User: What surface of acireductone dioxygenase does this nanobody cover?

Target: MEKKKIVVRKEDALKKVFKGVSLDSLAVGEKSMVTKMNYVKGNFATTHQHPHEQCGYVISGEYRLKVETPEEEIDVLLHVGDSYAIPGNTPHSFEVLEGGEVVDVFTPQREDYL

Starting nanobody: EVKLVESGGGLVQPGGSLRLSCAASGSISDLNAIGWYRQTPGKQRDLVADIWGKSYTNYGDSVKGRFTISRDNTKNTVYLQMNSLKPEDTAVYYCYGLVEFEAPYWGQGTQVTVSS

The predicted pose of the binder on its target:
């Protein structure tokens, strides 16, 4: 198994595209990973879930986040500087209203992105 | 496009075992996850188990310790070993596949009935 790099430079990011949504896989640690999503208007992650906890930070753009927890239903607009922490196995959707960049940190790492 | 075909359902007594199979074909290299949901009449589908990427497994709380999901990449087949079955495991079991940012692909379902 190759040693993981502590530092990943932007030019060395692993770039992936899923159904027209561009993302960069950045640093990958033993327990978590950092990705950067490069969204354009019209990109839309319809309601889904995954076991990985997802913590995000909005660099730019405007988004609509919906999250369904046992206690509440969240439906909010996200702007520059906003953040979220979506627990594992929690249904959520993410609509791009204005294109931009978002950092998502997954715990554990998204092996399917590698 | 991904096609999923389940097999292995049937009638079993409480405490028994079954093994489900799901054969995947088509654009299977695009799958982020593959696994099973189950559904009883009038209820939403509930996660049973899935595999993310090559090896990350995830289980619903009610089946942890009793069910094991596994994958044979040479056959593009995912298995669900169901042990210590209970009447409440009675459901239609659906294989599903997920491609990121797409609606899930579903199989036709296979009935599992746990009854004396």
């Amino acid at each position: 198994m190759e040693k993981k790099k502590i530092v990943v430079r932007k030019e060395d990011a692993l770039k992936k595209v899923f159904k027209g949504v561009s993302l960069d896989s950045l640093a990958v640690g033993e327990k978590s990973m950092v990705t950067k999503m490069n969204y354009v208007k019209g990109n839309f992650a319809t309601t889904h879930q995954h076991p990985h906890e997802q913590c995000g930070y909005v660099i730019s753009g405007e988004y609509r986040l919906k999250v369904e927890t046992p206690e509440e239903e969240i439906d909010v607009l996200l702007h520059v500087g906003d953040s979220y922490a979506i627990p594992g196995n929690t249904p959520h959707s993410f609509e791009v209203l204005e294109g931009g960049e978002v950092v998502d940190v997954f715990t554990p790492q998204r092996e399917d992105y590698l | 496009e991904v096609k999923l075909v389940e097999s292995g359902g049937g009638l079993v007594q409480p405490g028994g075992s079954l093994r489900l199979s799901c054969a995947a074909s088509g654009s299977i290299s695009d799958l982020n996850a593959i696994g099973w949901y189950r559904q009883t009449p009038g209820k939403q589908r509930d996660l049973v188990a899935d595999i993310w990427g090559k090896s990350y497994t995830n289980y619903g709380d009610s089946v942890k310790g009793r069910f094991t999901i596994s994958r044979d990449n040479t056959k593009n087949t995912v298995y669900l070993q169901m042990n210590s079955l209970k009447p409440e495991d009675t459901a239609v079991y659906y294989c599903y596949g997920l491609v990121e940012f797409e609606a899930p692909y579903w199989g036709q379902g296979t009935q599992v009935t746990v009854s004396s």

Model: It covers a hydrophobic patch around target F18, V21 and M37, a loop from H48 to H52, and a largely charged stretch from R110 to Y113. Numbering runs sequentially along each chain, without an antibody scheme. All structures and binding effects here are computed, not measured.

User: What happens in the first round, with W52→Q, Y56→R and N58→F in CDR2?

Model: W52 lies against target H50, P51, H52 and R110, and Y56 against P51 and P108. N58 meets target P51 and hydrogen-bonds to N89. Predicted affinity decreases sharply, and the variant cannot be placed reliably. Losing two rings around target P51 may matter, but the swaps cannot be separated. The starting design remains the parent, the best so far.

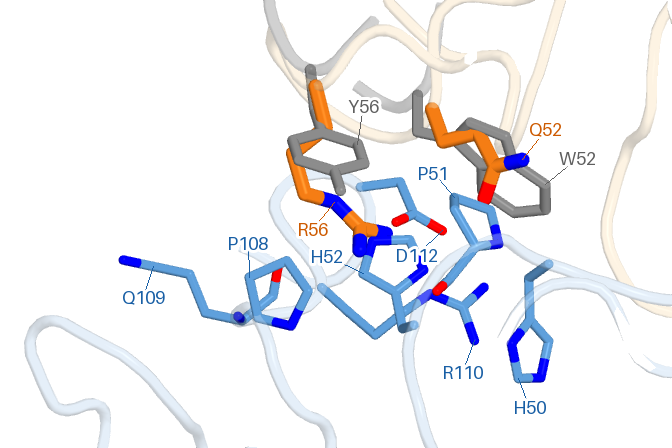
W52→Q and Y56→R laid onto the parent's pose near target H50, P51, H52 and P108, with old side chains gray, new ones orange and target residues blue. In every panel, a dashed line is a polar contact in that particular model; only those that persist from model to model count as bonds in the text.

User: And E102→D in CDR3?

Model: E102 rests against target K19. The predicted effect is neutral, so the parent stays. Aspartate keeps the contact and adds a salt bridge to that lysine, with no evident benefit.

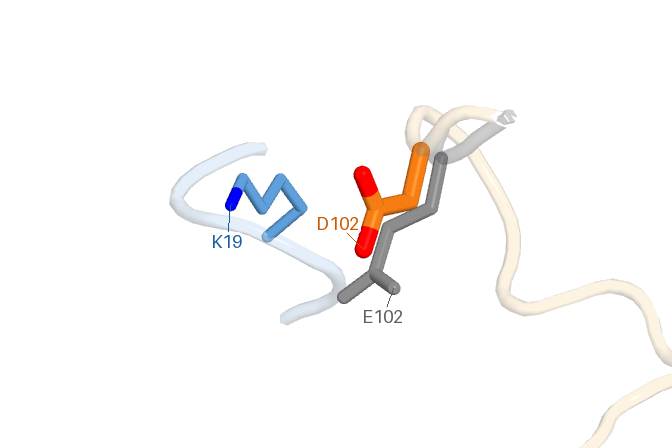
E102→D beside target K19.

User: What about G53→D, K54→H and N58→G in CDR2?

Model: G53 grazes target E111 and D112, K54 makes a backbone hydrogen bond to E111, and N58 engages target P51 and N89. The calculation strongly disfavors this set and yields no dependable pose. An aspartate beside two target acids might be repelled, though any of the swaps could be responsible.

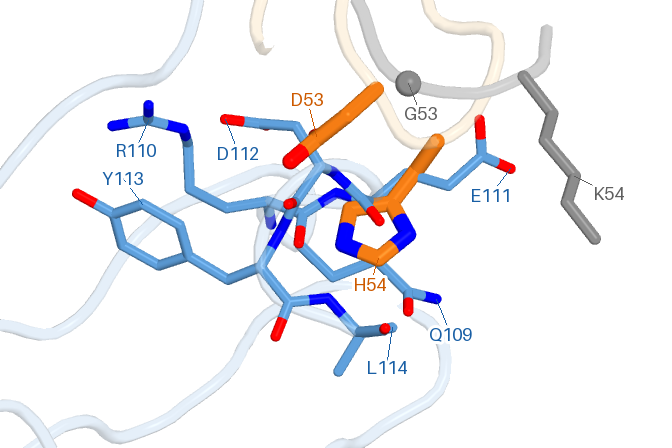
G53→D and K54→H laid onto the parent's pose near target E111 and D112.

User: How does F101→V in CDR3 fare?

Model: F101 nestles among target F18, V21, M37 and A45. The swap is predicted to be very harmful. Valine contacts only target K19, and binder E100 shifts its packing from target F18 and Y113 to H48. Valine is hydrophobic, but probably too short to fill the patch.

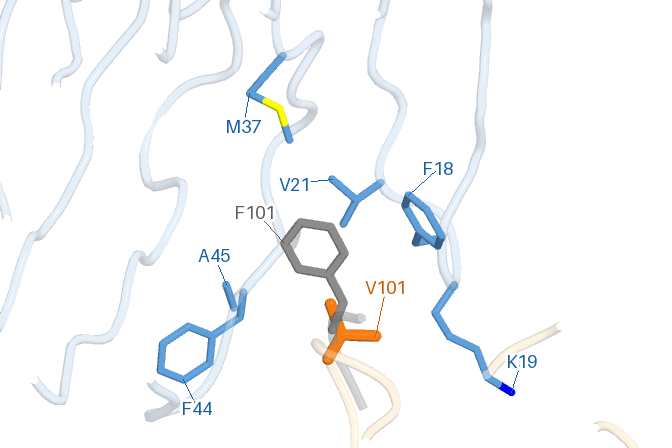
F101→V with target F18, K19, V21, M37 and A45.

User: And F101→E?

Model: This replaces the same ring on the hydrophobic patch, and predicted affinity decreases. Glutamate instead meets target H48, hydrogen-bonds to Y113 and forms a salt bridge with R110, close to negatively charged D112. Binder E100 loses its own bridge. The new polar contacts apparently cannot make up for the vacated patch.

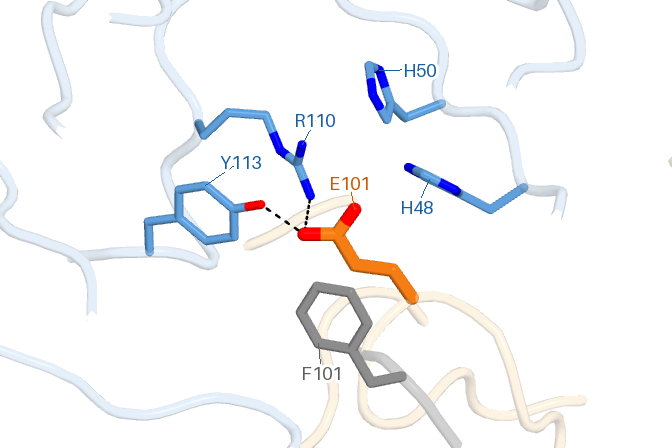
F101→E near target H48, R110 and Y113, with the parent laid onto the new pose.

User: What does the neighboring swap, E100→P, do?

Model: E100 touches target F18, bridges to R110 and hydrogen-bonds to Y113, although D112 brings a like charge nearby. The predicted effect is negative. Proline retains only the target F18 contact, suggesting that the carboxylate's polar bonds outweigh any repulsion.

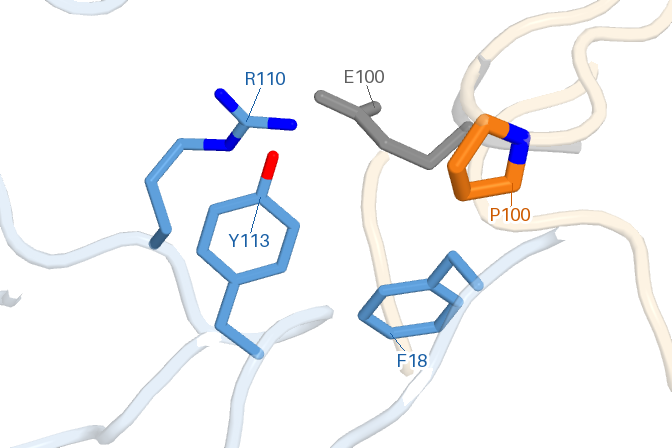
E100→P with target F18, R110 and Y113.

User: What about L98→F in CDR3?

Model: L98 has no consistent contact with the target. Predicted affinity increases, and this variant becomes the parent. Phenylalanine lies against target H48, so the larger, flat side chain probably reaches a surface that leucine misses.

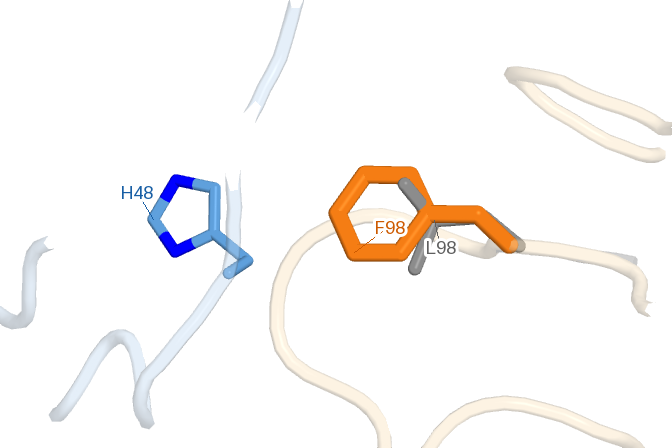
L98→F beside target H48.

User: How does a round of K54→P and T57→L in CDR2, plus P104→Y in CDR3, turn out?

Model: In this parent K54 only brushes target E111, while T57 and P104 make no lasting contact. The set is favored by the calculation, and all three swaps carry forward. P54 sits against target E111, and L57 still lacks a steady partner. Y104 meets target H48 and hydrogen-bonds to the backbone of Q49, which binder W52 now also touches. Tyrosine is a plausible contributor, but this round does not isolate it.

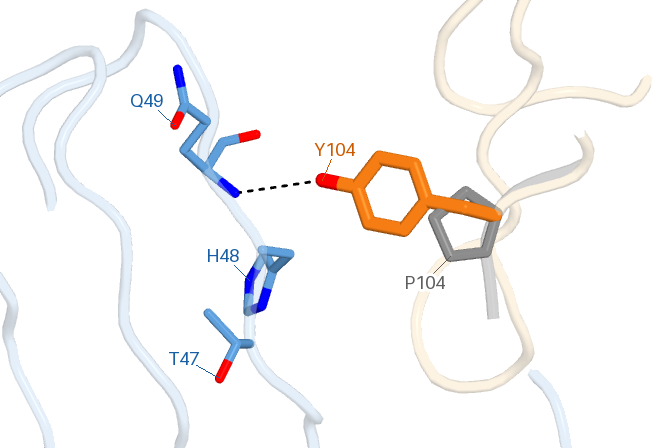
P104→Y with target T47, H48 and Q49.

User: And F101→P on this parent?

Model: F101 still covers target F18, V21, M37 and A45. There is a large decrease in predicted affinity. Proline reaches just K19 and A45 on the target, and binder Y104 loses its hydrogen bond. As with valine and glutamate, the likely cost is leaving the patch unfilled.

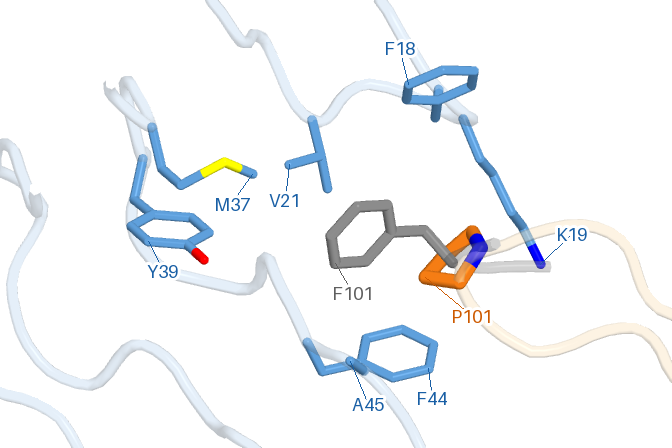
F101→P with target F18, K19, V21, M37 and A45.

User: What happens with N32→L in CDR1?

Model: N32 touches target D112 and hydrogen-bonds to it. The predicted effect is strongly negative. Leucine contacts target F18, D112 and Y113, but cannot supply that bond. Binder W52 also loses target R110, and binder S55 its backbone bond to E111. A greasy side chain beside a carboxylate may unsettle this polar region.

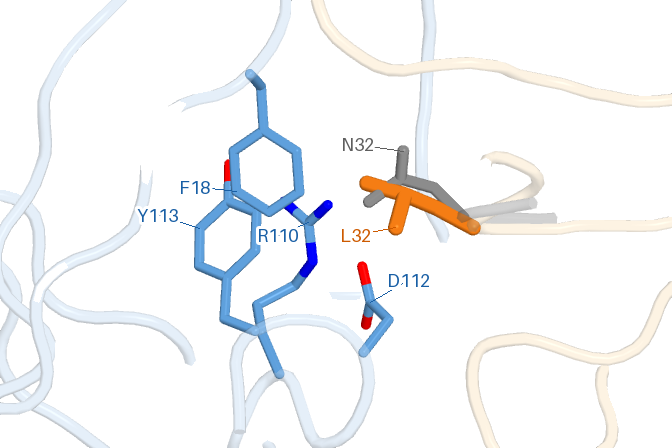
N32→L with target F18, R110, D112 and Y113.

User: What about Y56→F, F101→E and Y104→H together?

Model: Y56 rests on target P51 and P108, F101 on the hydrophobic patch, and Y104 engages target H48 and Q49. The combination is heavily disfavored by the calculation. No trustworthy pose emerges, leaving the new contacts unknown. F101→E is a suspect given its earlier result, but the others may contribute.

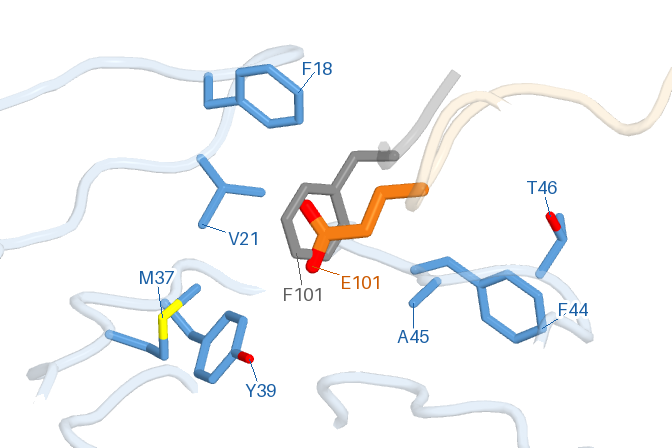
F101→E with target F18, V21, M37 and A45.

User: And F98→R, E100→P and Y104→P?

Model: F98 and Y104 share target H48, Y104 bonds to target Q49, and E100 pairs with target R110 and Y113. Predicted affinity decreases greatly. R98 still touches target H48, but P100 meets only target F18, and P104 has no stable contact. The combined loss of polar bonds is a plausible cause.

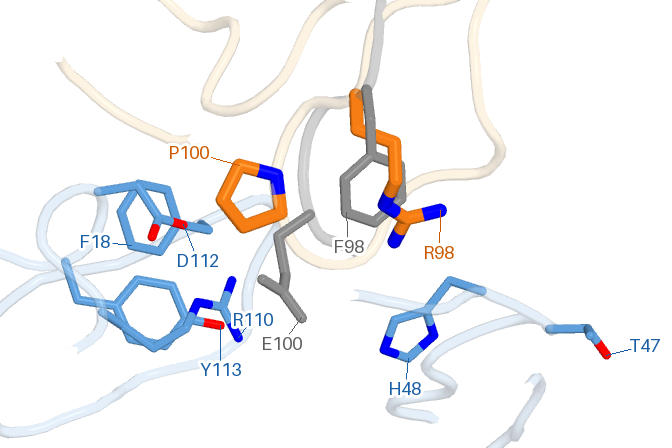
E100→P and F98→R with target F18, H48, R110 and Y113.

User: How does N58→V fare alone?

Model: N58 lies against target P51 and hydrogen-bonds to N89. The swap is predicted to be harmless but brings no gain, so the parent stays. Valine keeps the packing without the bond, which therefore seems dispensable. Elsewhere, binder V99 picks up target K19 while binder W52 loses target R110.

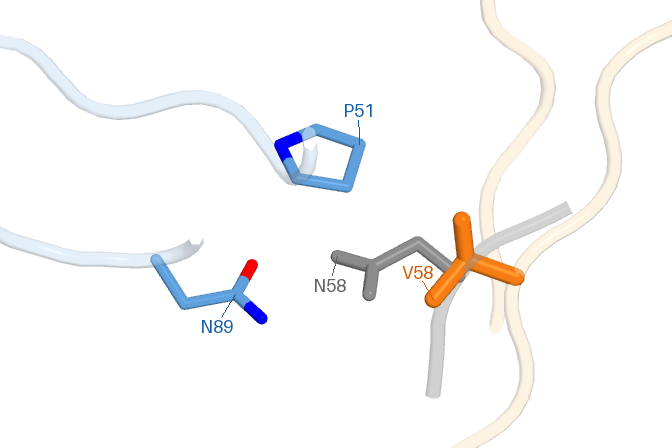
N58→V with target P51 and N89.

User: And Y56→M?

Model: Y56 spans target P51 and P108. Predicted affinity is essentially unchanged, and tyrosine is retained. Methionine reaches both prolines plus target H52, while binder S55 loses its backbone bond to target E111. A flexible hydrophobic chain can apparently stand in for this ring.

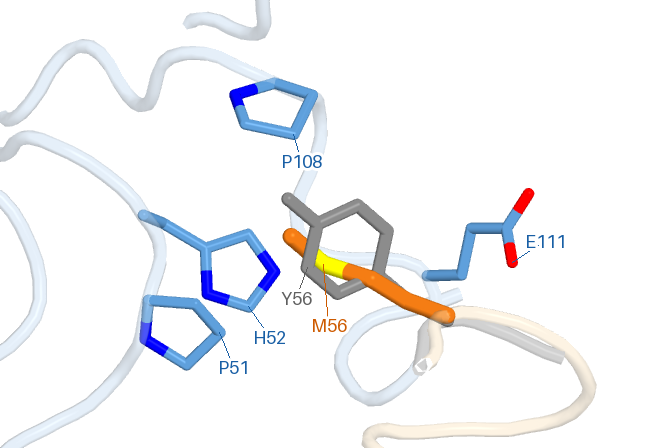
Y56→M with target P51, H52, P108 and E111.

User: What does A103→P in CDR3 do?

Model: A103 has no persistent target contact. The swap is predicted to be helpful and joins the parent. Proline only skims target K19 and T46, but binder F101 now also reaches target Y39, while binder S55 loses its backbone bond to E111. Proline may help by holding CDR3 in a suitable shape.

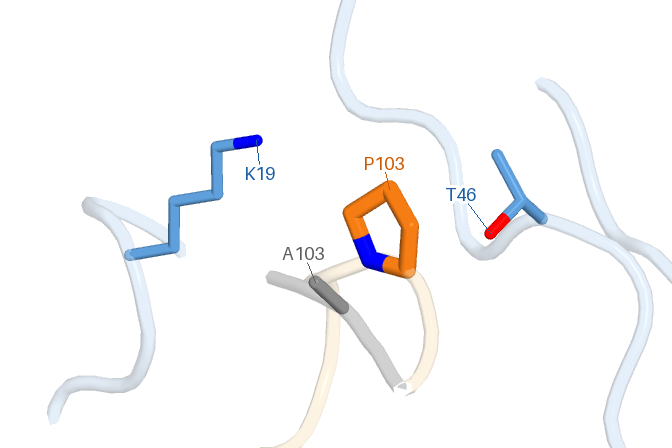
A103→P near target K19 and T46.

User: And Y104→P?

Model: Y104 leans on target H48 and bonds to the Q49 backbone. The predicted effect is negative, so tyrosine stays. Proline maintains neither contact, which suggests that they contribute, although two consecutive prolines could also reshape the loop.

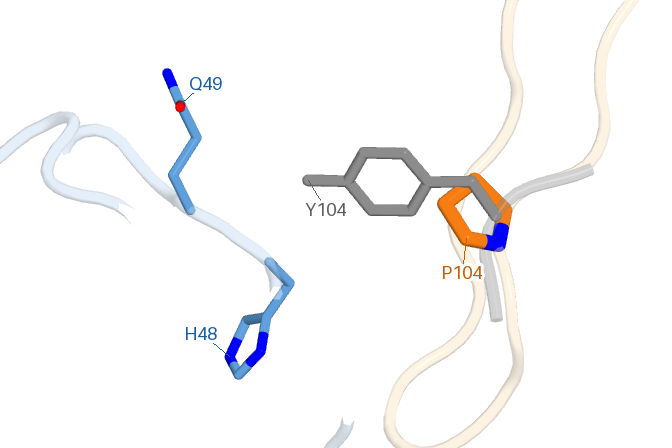
Y104→P with target H48 and Q49.

User: Which design is best overall?

Model: The one carrying K54→P, T57→L, L98→F, A103→P and P104→Y. The calculation favors it strongly over the start and models its interface with confidence.

Its sequence: EVKLVESGGGLVQPGGSLRLSCAASGSISDLNAIGWYRQTPGKQRDLVADIWGPSYLNYGDSVKGRFTISRDNTKNTVYLQMNSLKPEDTAVYYCYGFVEFEPYYWGQGTQVTVSS

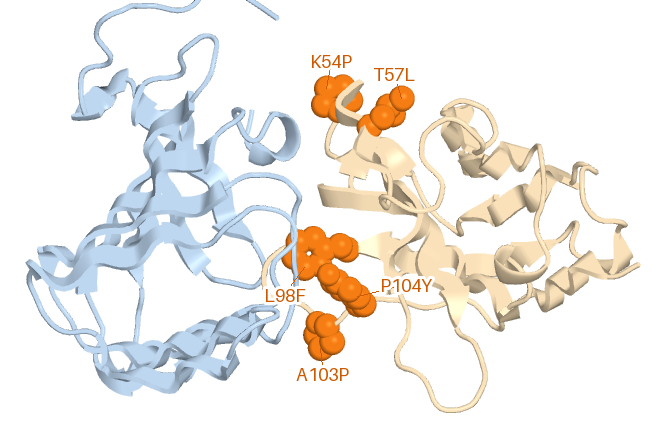
The whole final complex, with the target pale blue, the binder pale orange and side chains that differ from the start as orange spheres.

User: What does this target want from a binder?

Model: The predictions favor a large hydrophobic ring at binder position 101, covering target F18, V21, M37, Y39 and A45. They favor aromatics at binder 98 and 104 against target H48, with tyrosine bonding to the Q49 backbone, and proline at binder 103. The charged stretch appears to need polar partners: binder N32 for target D112, and binder E100 for target R110 and Y113.

In CDR2, W52 covers the target's histidine-rich loop, while P54 and S55 meet target E111, though none is tested alone. Binder 56 and 58 tolerate methionine and valine, respectively, which preserve packing against target P51.

The predictions argue against small or charged residues at binder 101, leucine at 32, proline at 100 or 104, and replacing W52, Y56 and N58 together with side chains of very different chemistry.